Antibody mutations on the helical surface of a Candidatus Accumulibacter aalborgensis protein

Target, a coiled coil domain-containing protein from Candidatus Accumulibacter aalborgensis (possibly one domain of it): MSTRRDEYIEKMKLQLDDVNAKMSALEAKAQEAKAGAHEKYQAEMAKLREQSQLAIAKLDELRAAGEDSWETMVAEMEKLRDAFIRSFHYFKSQI
Starting antibody Fv, VH then VL: VH: EVQLVESGGGLVQPGGSLRLSCAASGFDFDDYLMHWVRQAPGKGLEWVASILAYFTFTYYADSVKGRFTISADTSKNTAYLQMNSLRAEDTAVYYCARGGDPYSEDSAFDYWGQGTLVTVSS VL: DIQMTQSPSSLSASVGDRVTITCRASQSIGNYLAWYQQKPGKAPKLLIYSASSLQSGVPSRFSGSRSGTDFTLTISSLQPEDFATYYCQQTGLTFDTPLTFGQGTKVEIK

This is the structural model for those sequences.
Amino acid sequence: MSTRRDEYIEKMKLQLDDVNAKMSALEAKAQEAKAGAHEKYQAEMAKLREQSQLAIAKLDELRAAGEDSWETMVAEMEKLRDAFIRSFHYFKSQI
Amino acid sequence: EVQLVESGGGLVQPGGSLRLSCAASGFDFDDYLMHWVRQAPGKGLEWVASILAYFTFTYYADSVKGRFTISADTSKNTAYLQMNSLRAEDTAVYYCARGGDPYSEDSAFDYWGQGTLVTVSS
Amino acid sequence: DIQMTQSPSSLSASVGDRVTITCRASQSIGNYLAWYQQKPGKAPKLLIYSASSLQSGVPSRFSGSRSGTDFTLTISSLQPEDFATYYCQQTGLTFDTPLTFGQGTKVEIK
């Protein structure tokens, strides 16, 4: 059980790191491509960064979770990861 | 139009390997989950593996973990299934399918390929 | 793991009949459920997604519904082209939750 928990946490960390790396590359592209749309892209980038921080914070909470709360916190973790990825996909489609 | 074309099936001995390909066209490959589903002769559908190609997130059924590897080449709009240590029970028609947005409520498999037959026999 | 149990395994029906197929999830899956139709030698075709939403191009005689963990596919008036095997599928994707199909329901001509 702890080994499965550690494997889940490590896989989730790798997934979030990958999205964050791609987010940083996409933000750089957005700054170069659309000077006239600057305010719109700033608002969408801020939302995306907020989703990233919520997911990272939840992963840290999950590392400290007790046995009784694990399944509930995994469900919350997956919702936050999914929201982060959905926000990323939306932002990517705008630029 | 959306098209998925599987290839690479064939006859192989137990313990052998095959690599299946799923060439996709008509949509942005990066934006979708891609899946492999198999169907043994006269049997039901069994999910095998999935990939979200843009992020290289991968998912496997327990029955194939450690033996099969899903991958993608986004520059070619192609998903792959590397099948190693094949067993008789892996004999099936292998379909690739497109999922919807992985994080929406409409994430069902809306387009399927024609399937490619893999036969694992002595 | 989530198990999907379909019933019946097979049924015989006549053109014009109302046909009902059920699928039960072993635990809550929300609305993450799809229904597929498959004819011999062909790939499956999506009928219903998100438990009750009709896929584009699918006739309105097909409908899906949910009550808790019980899901139903209904064909209000069976047509000759509807003789096929039907599968439900749990469509959620998580580390511990595989994309599980039911075993299928074969609908045959009486």
């Amino acid at each position: 059980m702890s080994t499965r928990r550690d494997e889940y946490i490590e896989k989730m960390k790798l997934q979030l790191d990958d999205v964050n790396a791609k987010m940083s590359a996409l933000e750089a592209k957005a700054q170069e491509a659309k000077a006239g749309a600057h305010e719109k892209y700033q608002a969408e980038m801020a939302k995306l960064r907020e989703q990233s921080q919520l997911a990272i914070a939840k992963l840290d909470e999950l590392r400290a979770a007790g046995e009784d709360s694990w399944e509930t916190m995994v469900a919350e973790m997956e919702k936050l990861r999914d929201a982060f990825i959905r926000s990323f996909h939306y932002f990517k489609s705008q630029i | 139009e959306v098209q998925l074309v599987e290839s690479g099936g064939g006859l192989v001995q137990p313990g052998g390997s095959l690599r299946l390909s799923c060439a996709a066209s008509g949509f942005d490959f990066d934006d979708y989950l891609m899946h492999w589903v198999r169907q043994a002769p006269g049997k039901g559908l069994e999910w095998v593996a999935s990939i979200l190609a843009y992020f290289t997130f991968t998912y496997y059924a327990d029955s194939v973990k450690g033996r099969f590897t899903i991958s993608a080449d986004t520059s070619k709009n192609t998903a792959y299934l590397q099948m190693n240590s094949l067993r008789a029970e892996d004999t099936a028609v292998y379909y690739c399918a497109r999922g919807g947005d992985p994080y929406s409520e409409d994430s069902a498999f809306d387009y399927w390929g024609q399937g490619t037959l893999v036969t694992v026999s002595s | 793991d989530i198990q999907m149990t379909q019933s019946p395994s097979s049924l015989s029906a006549s053109v014009g009949d109302r046909v009902t197929i059920t699928c039960r999830a072993s635990q809550s899956i929300g609305n993450y459920l799809a229904w597929y139709q498959q004819k011999p030698g062909k790939a499956p075709k999506l009928l219903i997604y998100s438990a009750s939403s009709l896929q584009s191009g699918v006739p309105s005689r097909f409908s899906g519904s949910r009550s808790g963990t019980d899901f139903t596919l209904t064909i209000s008036s069976l047509q000759p082209e509807d003789f096929a095997t039907y599968y439900c599928q749990q469509t959620g994707l998580t580390f511990d939750t595989p994309l599980t199909f039911g075993q299928g329901t074969k609908v045959e001509i009486k």

Residues are numbered sequentially along each chain as shown, not by an antibody numbering scheme. Every structure, gain, loss and neutral result below is a computational estimate, not a laboratory measurement, and whether any of these antibodies really binds is unknown.

The modelled site lies on helical stretches from two parts of the target, one around K11 to K22 and the other around E78 to K92. It mixes greasy side chains (V19, I85, F88) with charged ones (K11, K22, E78, K92). In the starting model, VH CDR-H2 supplied Y54, F55 and F57, which lay against both stretches, while the backbone of T58 hydrogen-bonded to target K11. In CDR-H1, D31 hydrogen-bonded to target H89 and formed a salt bridge with target K92. Y103 in CDR-H3 packed on target I85. From VL, CDR-L3 placed T94 against target E78, F95 against target Y8 and K11, and D96 in a salt bridge with target R4.

Each mutant below is compared with the parent, meaning the best design at that point.

1. The first mutant combined D30G, F55G and F57S in VH. In the parent, D30 made only slight contact with target K92, F55 packed on target D18, V19, K22 and F88, and F57 packed on target Q15 and I85. The predicted effect was strongly negative, and the parent was kept. The model gave no reliable placement for the new residues, so there are no new contacts to read. Removing two large aromatic side chains probably cost greasy contact, though the three mutations cannot be separated here.

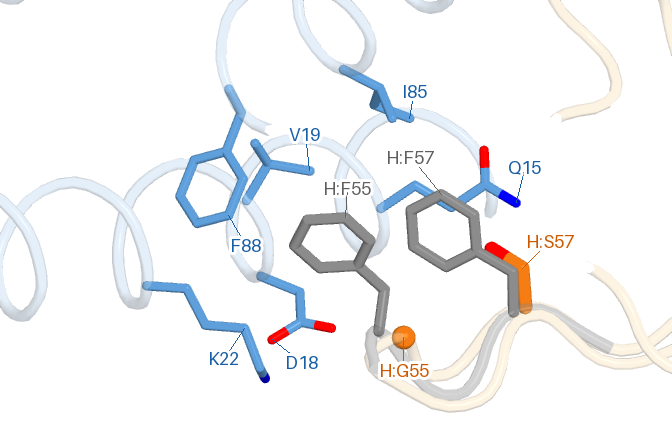
VH F55G and F57S, laid onto the earlier design's pose, near target Q15, D18, V19, K22, I85 and F88, with old side chains in gray, new ones in orange and target residues in blue. The close-ups each come from a single predicted structure, whose polar contacts are dashed; some don't hold up in repeat predictions, and the text doesn't count them.

2. T94Y changed the CDR-L3 of VL, where the parent's threonine packed on target E78. This mutant came out behind in the prediction, and the parent stayed in place. Tyrosine's position could not be modelled with confidence. A possible reason is size, since tyrosine is much bulkier than threonine and may not fit in the same space.

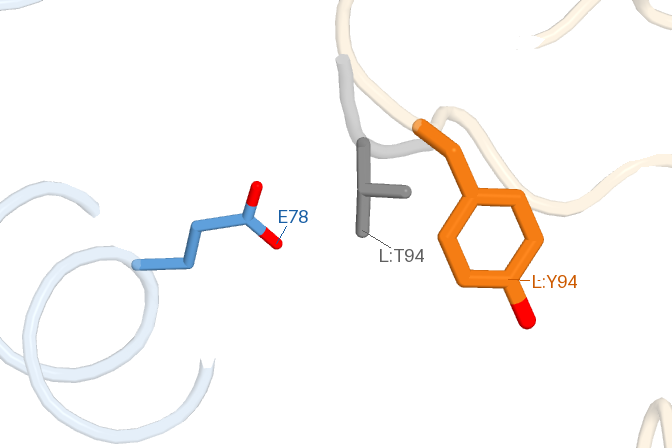
VL T94Y beside target E78.

3. Y59M altered the end of VH CDR-H2. The parent's tyrosine made only light contact with target K11, Q15 and R81. Predicted affinity fell sharply, so the mutation was not carried forward. Methionine had no dependable modelled position, and the tyrosine's light contacts do not explain so large a loss.

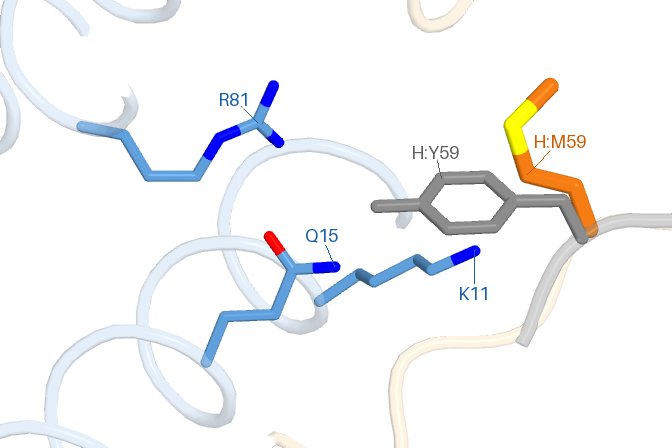
VH Y59M, laid onto the earlier design's pose, near target K11, Q15 and R81.

4. F55H returned to the middle of VH CDR-H2, where phenylalanine packed on target D18, V19, K22 and F88. The mutant fell far behind the parent in the prediction and was dropped. The model was unsure where the histidine would sit. Histidine is smaller and more polar than phenylalanine, so it is probably a poorer partner for V19 and F88.

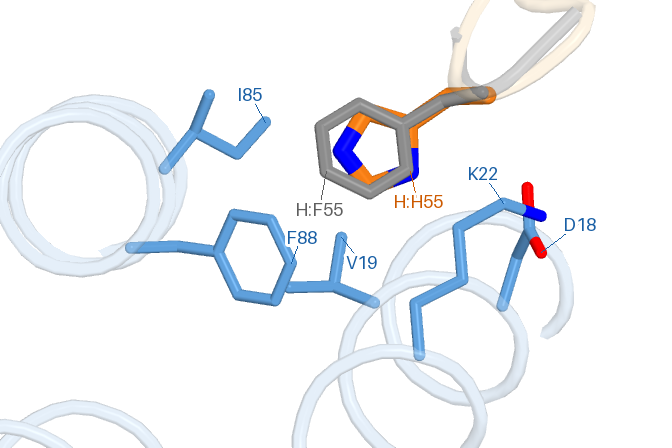
VH F55H, laid onto the earlier design's pose, near target D18, V19, K22, I85 and F88.

5. L93T changed a VL CDR-L3 residue that had no lasting contact with the target. The predicted effect was positive, and this mutant became the new parent. The backbone of T93 now hydrogen-bonded to target R86. Nearby, VL F95 gave up target Y8 and packed on target D82, while VL D96 packed on target E78 despite their matching negative charges. The gain may reflect this rearranged loop more than the threonine side chain itself, which made no listed contact.

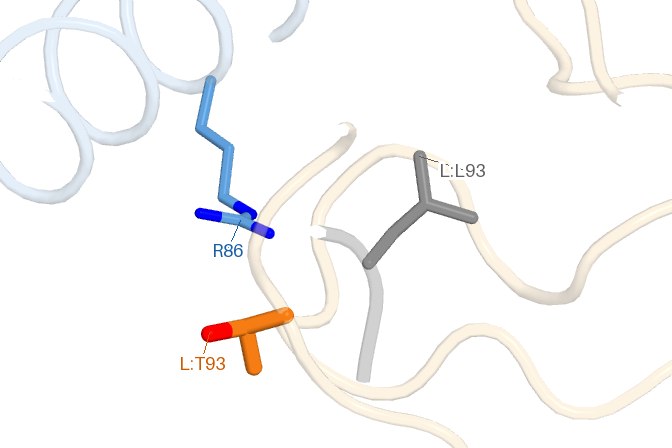
VL L93T near target R86, with the old binder laid onto the new pose.

6. Y103R changed VH CDR-H3. In the current parent, Y103 packed on target H89 and Y90 and hydrogen-bonded to target S93. Predicted affinity rose, and R103 was carried forward. Arginine kept the packing on H89 and Y90, although the hydrogen bond to S93 was no longer seen. Elsewhere, VH D28 gained a salt bridge with target K92. Arginine's long side chain can plausibly cover aromatic neighbors as tyrosine did, but the contacts do not fully account for the improvement.

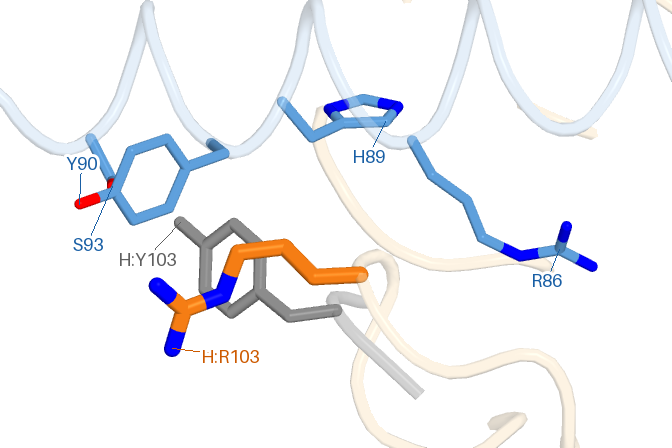
VH Y103R near target R86, H89, Y90 and S93.

7. This mutant carried D28N + F55Y + S104F, all in VH. In the parent, D28 formed a salt bridge with target K92, F55 packed on target V19, K22 and F88, and the backbone of S104 hydrogen-bonded to target R86. The combination came out far behind, and the parent remained. Y55 actually touched more of the target, adding I85 and H89 and a hydrogen bond to H89, and F104 kept the backbone bond to R86. Against that, N28 lost the salt bridge and VH D31 lost its hydrogen bond to H89. Losing a negative charge near K92 may have hurt, but no single mutation can be blamed.

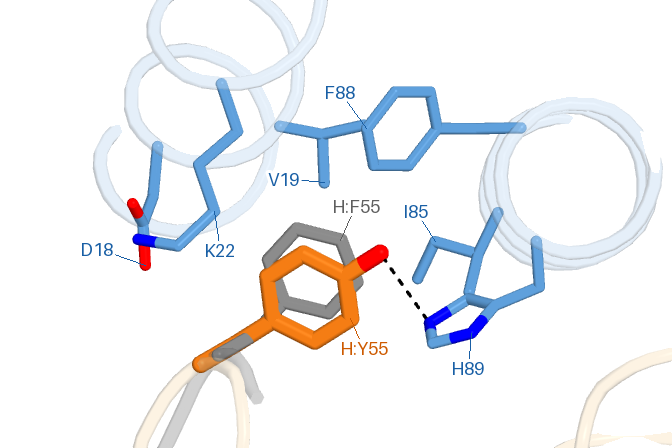
VH F55Y near target D18, V19, K22, I85, F88 and H89.

8. Y54P + Y59T + P102T spread three mutations over VH CDR-H2 and CDR-H3. The parent's Y54 packed on target K22, F88 and K92, Y59 lightly touched target Q15 and R81, and P102 packed on target H89. The predicted effect was strongly negative, and none of the three was kept. P54 retained only a backbone hydrogen bond to K22, and T59 had no lasting contact, whereas T102 still packed on H89 and added a hydrogen bond to it. Loss of aromatic surface at position 54 is a likely contributor, but its share is unknown.

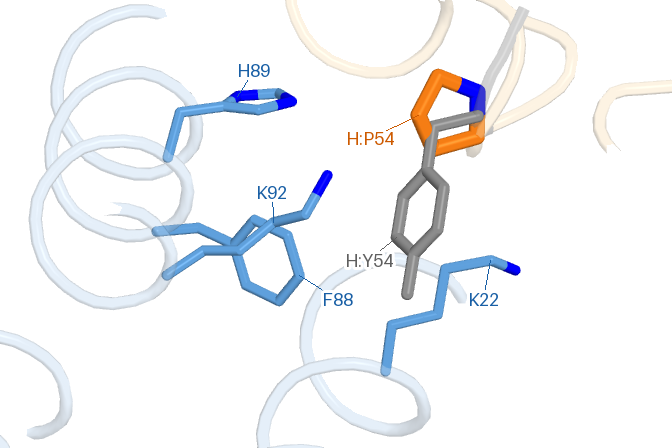
VH Y54P near target K22, F88, H89 and K92.

9. Y59F removed only the hydroxyl group from VH Y59, which lightly touched target Q15 and R81. Predicted affinity was essentially unchanged, and the parent kept its tyrosine. F59 showed no lasting contact with the target. Set beside the large predicted loss with Y59M, this suggests that an aromatic ring matters here and the hydroxyl does not, perhaps by supporting the loop.

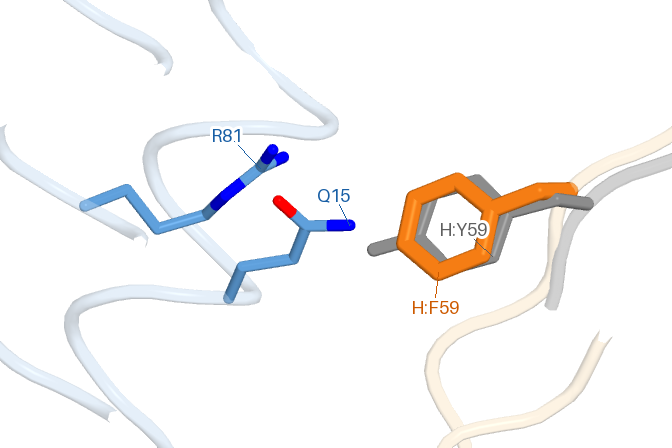
VH Y59F near target Q15 and R81.

10. D31R reversed the charge at a VH CDR-H1 position that hydrogen-bonded to target H89 and formed a salt bridge with target K92. The mutant ranked far below the parent in the prediction and was set aside. The antibody sat differently on the target, with R31 packing on target K79, D82 and A83 and pairing with D82. The likely problem is charge, since a positive arginine would repel K92 where the aspartate attracted it.

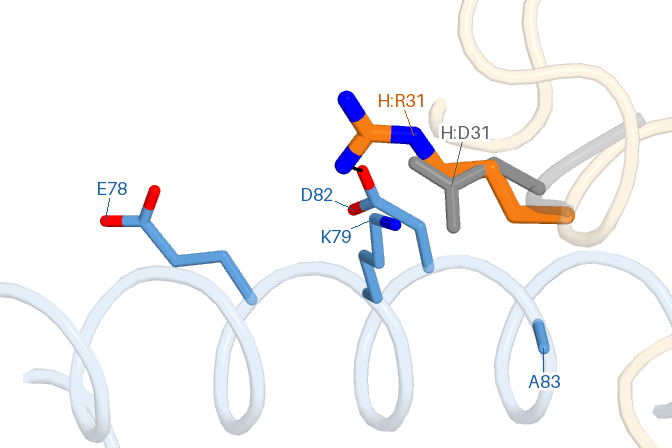
VH D31R near target E78, K79, D82 and A83, with the old binder laid onto the new pose.

11. F55Y + R103N in VH joined T94I in VL. The parent's F55 packed on target V19, K22 and F88, R103 packed on target H89 and Y90, and T94 both packed on and hydrogen-bonded to target E78. Predicted affinity dropped steeply, leaving the parent unchanged. None of the three new residues could be placed reliably. Isoleucine cannot replace threonine's side-chain hydrogen bonding, and asparagine is shorter than arginine, but the combination hides what each contributed.

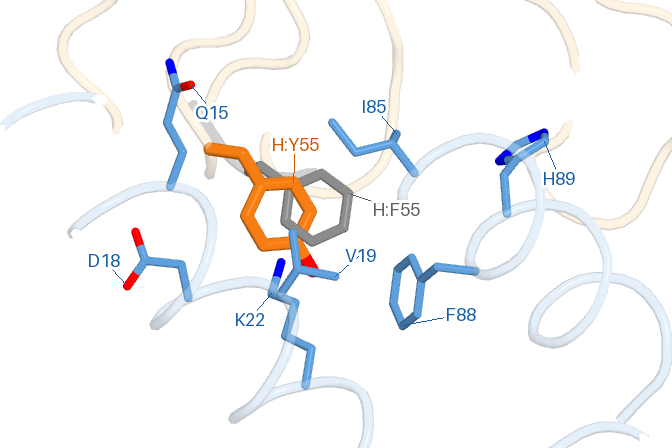
VH F55Y near target Q15, D18, V19, K22, I85, F88 and H89.

12. D31W put a large aromatic residue at VH position 31, where aspartate hydrogen-bonded to target H89 and formed a salt bridge with target K92. The mutant came out behind the parent in the prediction, so D31 stayed. W31 packed on target F88, H89 and K92, so the site was still well covered. The salt bridges to K92 from both position 31 and VH D28 were gone, however. Packing was probably not enough to repay the lost charge pairing.

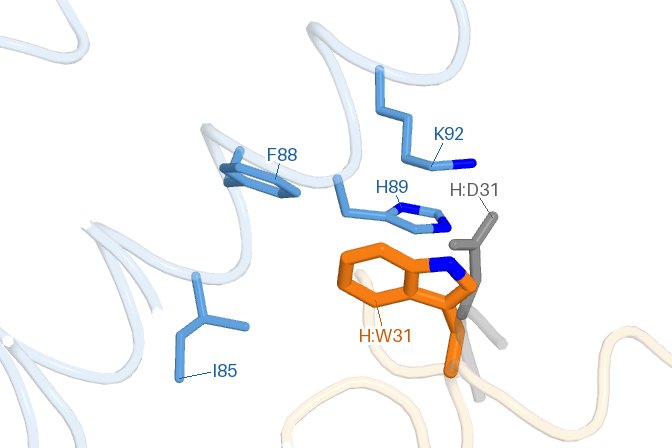
VH D31W near target I85, F88, H89 and K92.

13. Y54F + T56S + P102V changed VH CDR-H2 and CDR-H3 together. In the parent, Y54 packed on target K22, F88 and K92, T56 had no lasting contact, and P102 packed on target H89. The predicted effect was positive, and all three mutations entered the new parent. F54 kept its earlier partners and added H89. V102 still packed on H89, and its backbone now hydrogen-bonded to target R86. S56 remained without a contact. The less polar phenylalanine may suit this partly greasy surface, but the gain belongs to the set, not to any one mutation. It also came despite the loss of the salt bridge from VH D28 to K92.

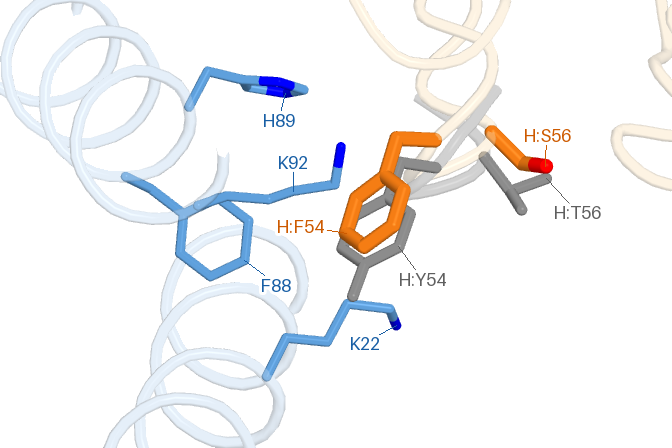
VH Y54F and T56S near target K22, F88, H89 and K92.

14. D96S removed a negative charge from VL CDR-L3. The parent's D96 formed a salt bridge with target R81 and packed on target E78, although it also sat near the like charges of E78 and D82. Predicted affinity fell, and the aspartate was retained. S96 made no lasting contact, and neighboring VL T94 lost its contacts with E78. The bond to R81 was probably worth more than the nearby repulsion cost.

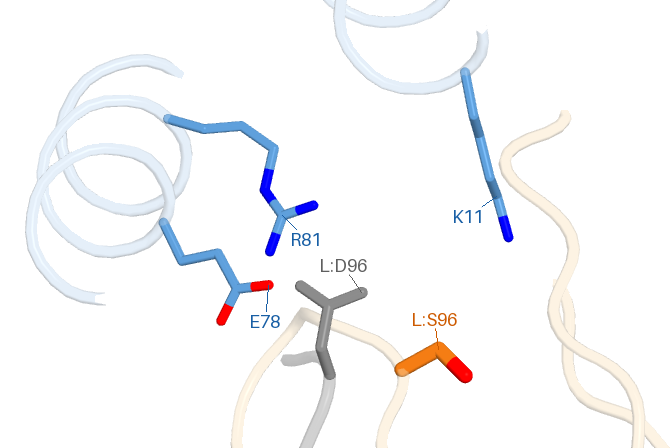
VL D96S near target K11, E78 and R81.

15. F57L kept a greasy residue in VH CDR-H2 but removed its ring. The parent's F57 packed on target Q15, D18, V19 and I85. This mutant also trailed the parent in the prediction and was not adopted. L57 held Q15 and I85 and touched R81, but lost D18 and V19. F55 gained contacts with I85 and H89, while F54 lost H89 and K92. Leucine is smaller than phenylalanine, which may explain the thinner coverage.

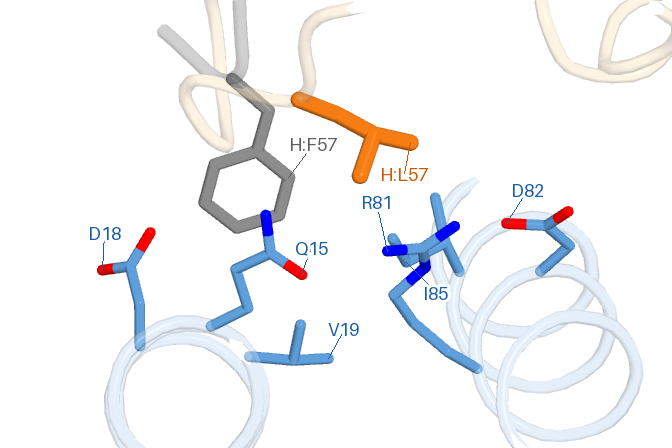
VH F57L near target Q15, D18, V19, R81, D82 and I85.

16. F54V tested a small greasy side chain in VH CDR-H2, where F54 packed on target K22, F88, H89 and K92. The predicted effect was strongly negative, and F54 was kept. V54 reached only K22. VH D28 regained its salt bridge with K92, but this did not make up the difference. The simplest inference is that valine is too small to cover the aromatic and lysine side chains here.

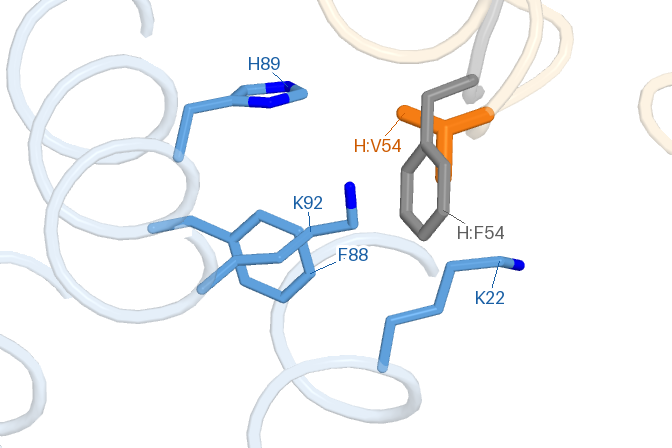
VH F54V near target K22, F88, H89 and K92.

17. L52M exchanged one greasy residue for another in VH CDR-H2, where L52 only grazed target I85 and H89. The prediction put the mutant level with the parent, and L52 was retained. M52 packed on I85, but this extra contact brought no clear predicted benefit. The two side chains are similar in size and polarity, which fits a neutral result.

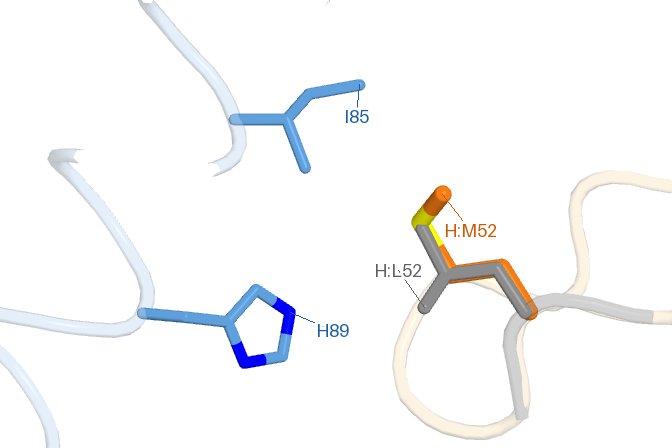
VH L52M near target I85 and H89.

The overall best design was therefore the mutant from paragraph 13. It differs from the start by Y54F, T56S, P102V and Y103R in VH and L93T in VL, and its predicted affinity is far above that of the starting antibody.

Final antibody Fv, VH then VL: VH: EVQLVESGGGLVQPGGSLRLSCAASGFDFDDYLMHWVRQAPGKGLEWVASILAFFSFTYYADSVKGRFTISADTSKNTAYLQMNSLRAEDTAVYYCARGGDVRSEDSAFDYWGQGTLVTVSS VL: DIQMTQSPSSLSASVGDRVTITCRASQSIGNYLAWYQQKPGKAPKLLIYSASSLQSGVPSRFSGSRSGTDFTLTISSLQPEDFATYYCQQTGTTFDTPLTFGQGTKVEIK

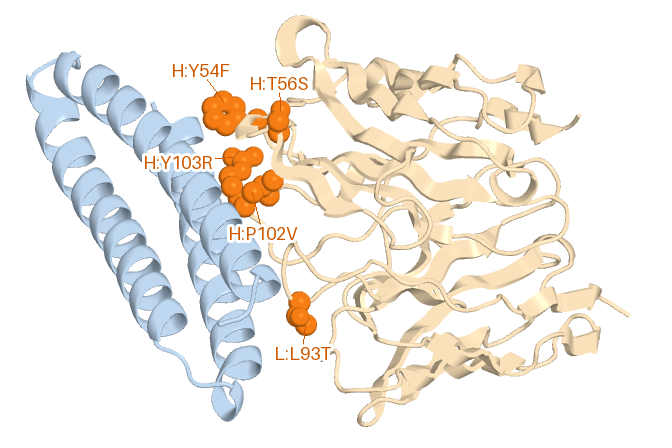
The whole final complex, with the target in pale blue, the binder in pale orange and the side chains that differ from the start shown as orange spheres.

What the predictions favor for this target is an aromatic CDR-H2 flanked by well-placed charges. VH 55 is best left as phenylalanine: histidine alone was far worse, and glycine and tyrosine appeared only in combinations that also fell far behind. VH 57 favors phenylalanine over leucine. VH 54 needs a broad aromatic side chain to cover K22, F88, H89 and K92. Valine was far worse there, while the benefit of phenylalanine over tyrosine was never separated from its companion mutations. VH 59 accepts tyrosine or phenylalanine but not methionine, for reasons its light contacts leave unclear.

At VH 31, aspartate suits H89 and K92. Arginine brings the wrong charge, and tryptophan's packing did not compensate. A salt bridge from VH 28 to K92 seems optional, since it came and went without tracking the outcome. In CDR-H3, arginine at 103 was favored over tyrosine against H89 and Y90. Valine at 102 is promising but was tested only as part of a set.

In VL, the predictions favor threonine at 93, a compact threonine at 94 beside E78, and aspartate at 96 to pair with R81. F95 packs on D82, I85 and R86 in the final model, but it was never mutated, so its importance is untested.

The main things to avoid are small or more polar replacements for the CDR-H2 aromatics, positive charge facing K92, and loss of the negative charge near R81. New contacts alone are a poor guide, because several mutants gained some and still came out behind in the prediction.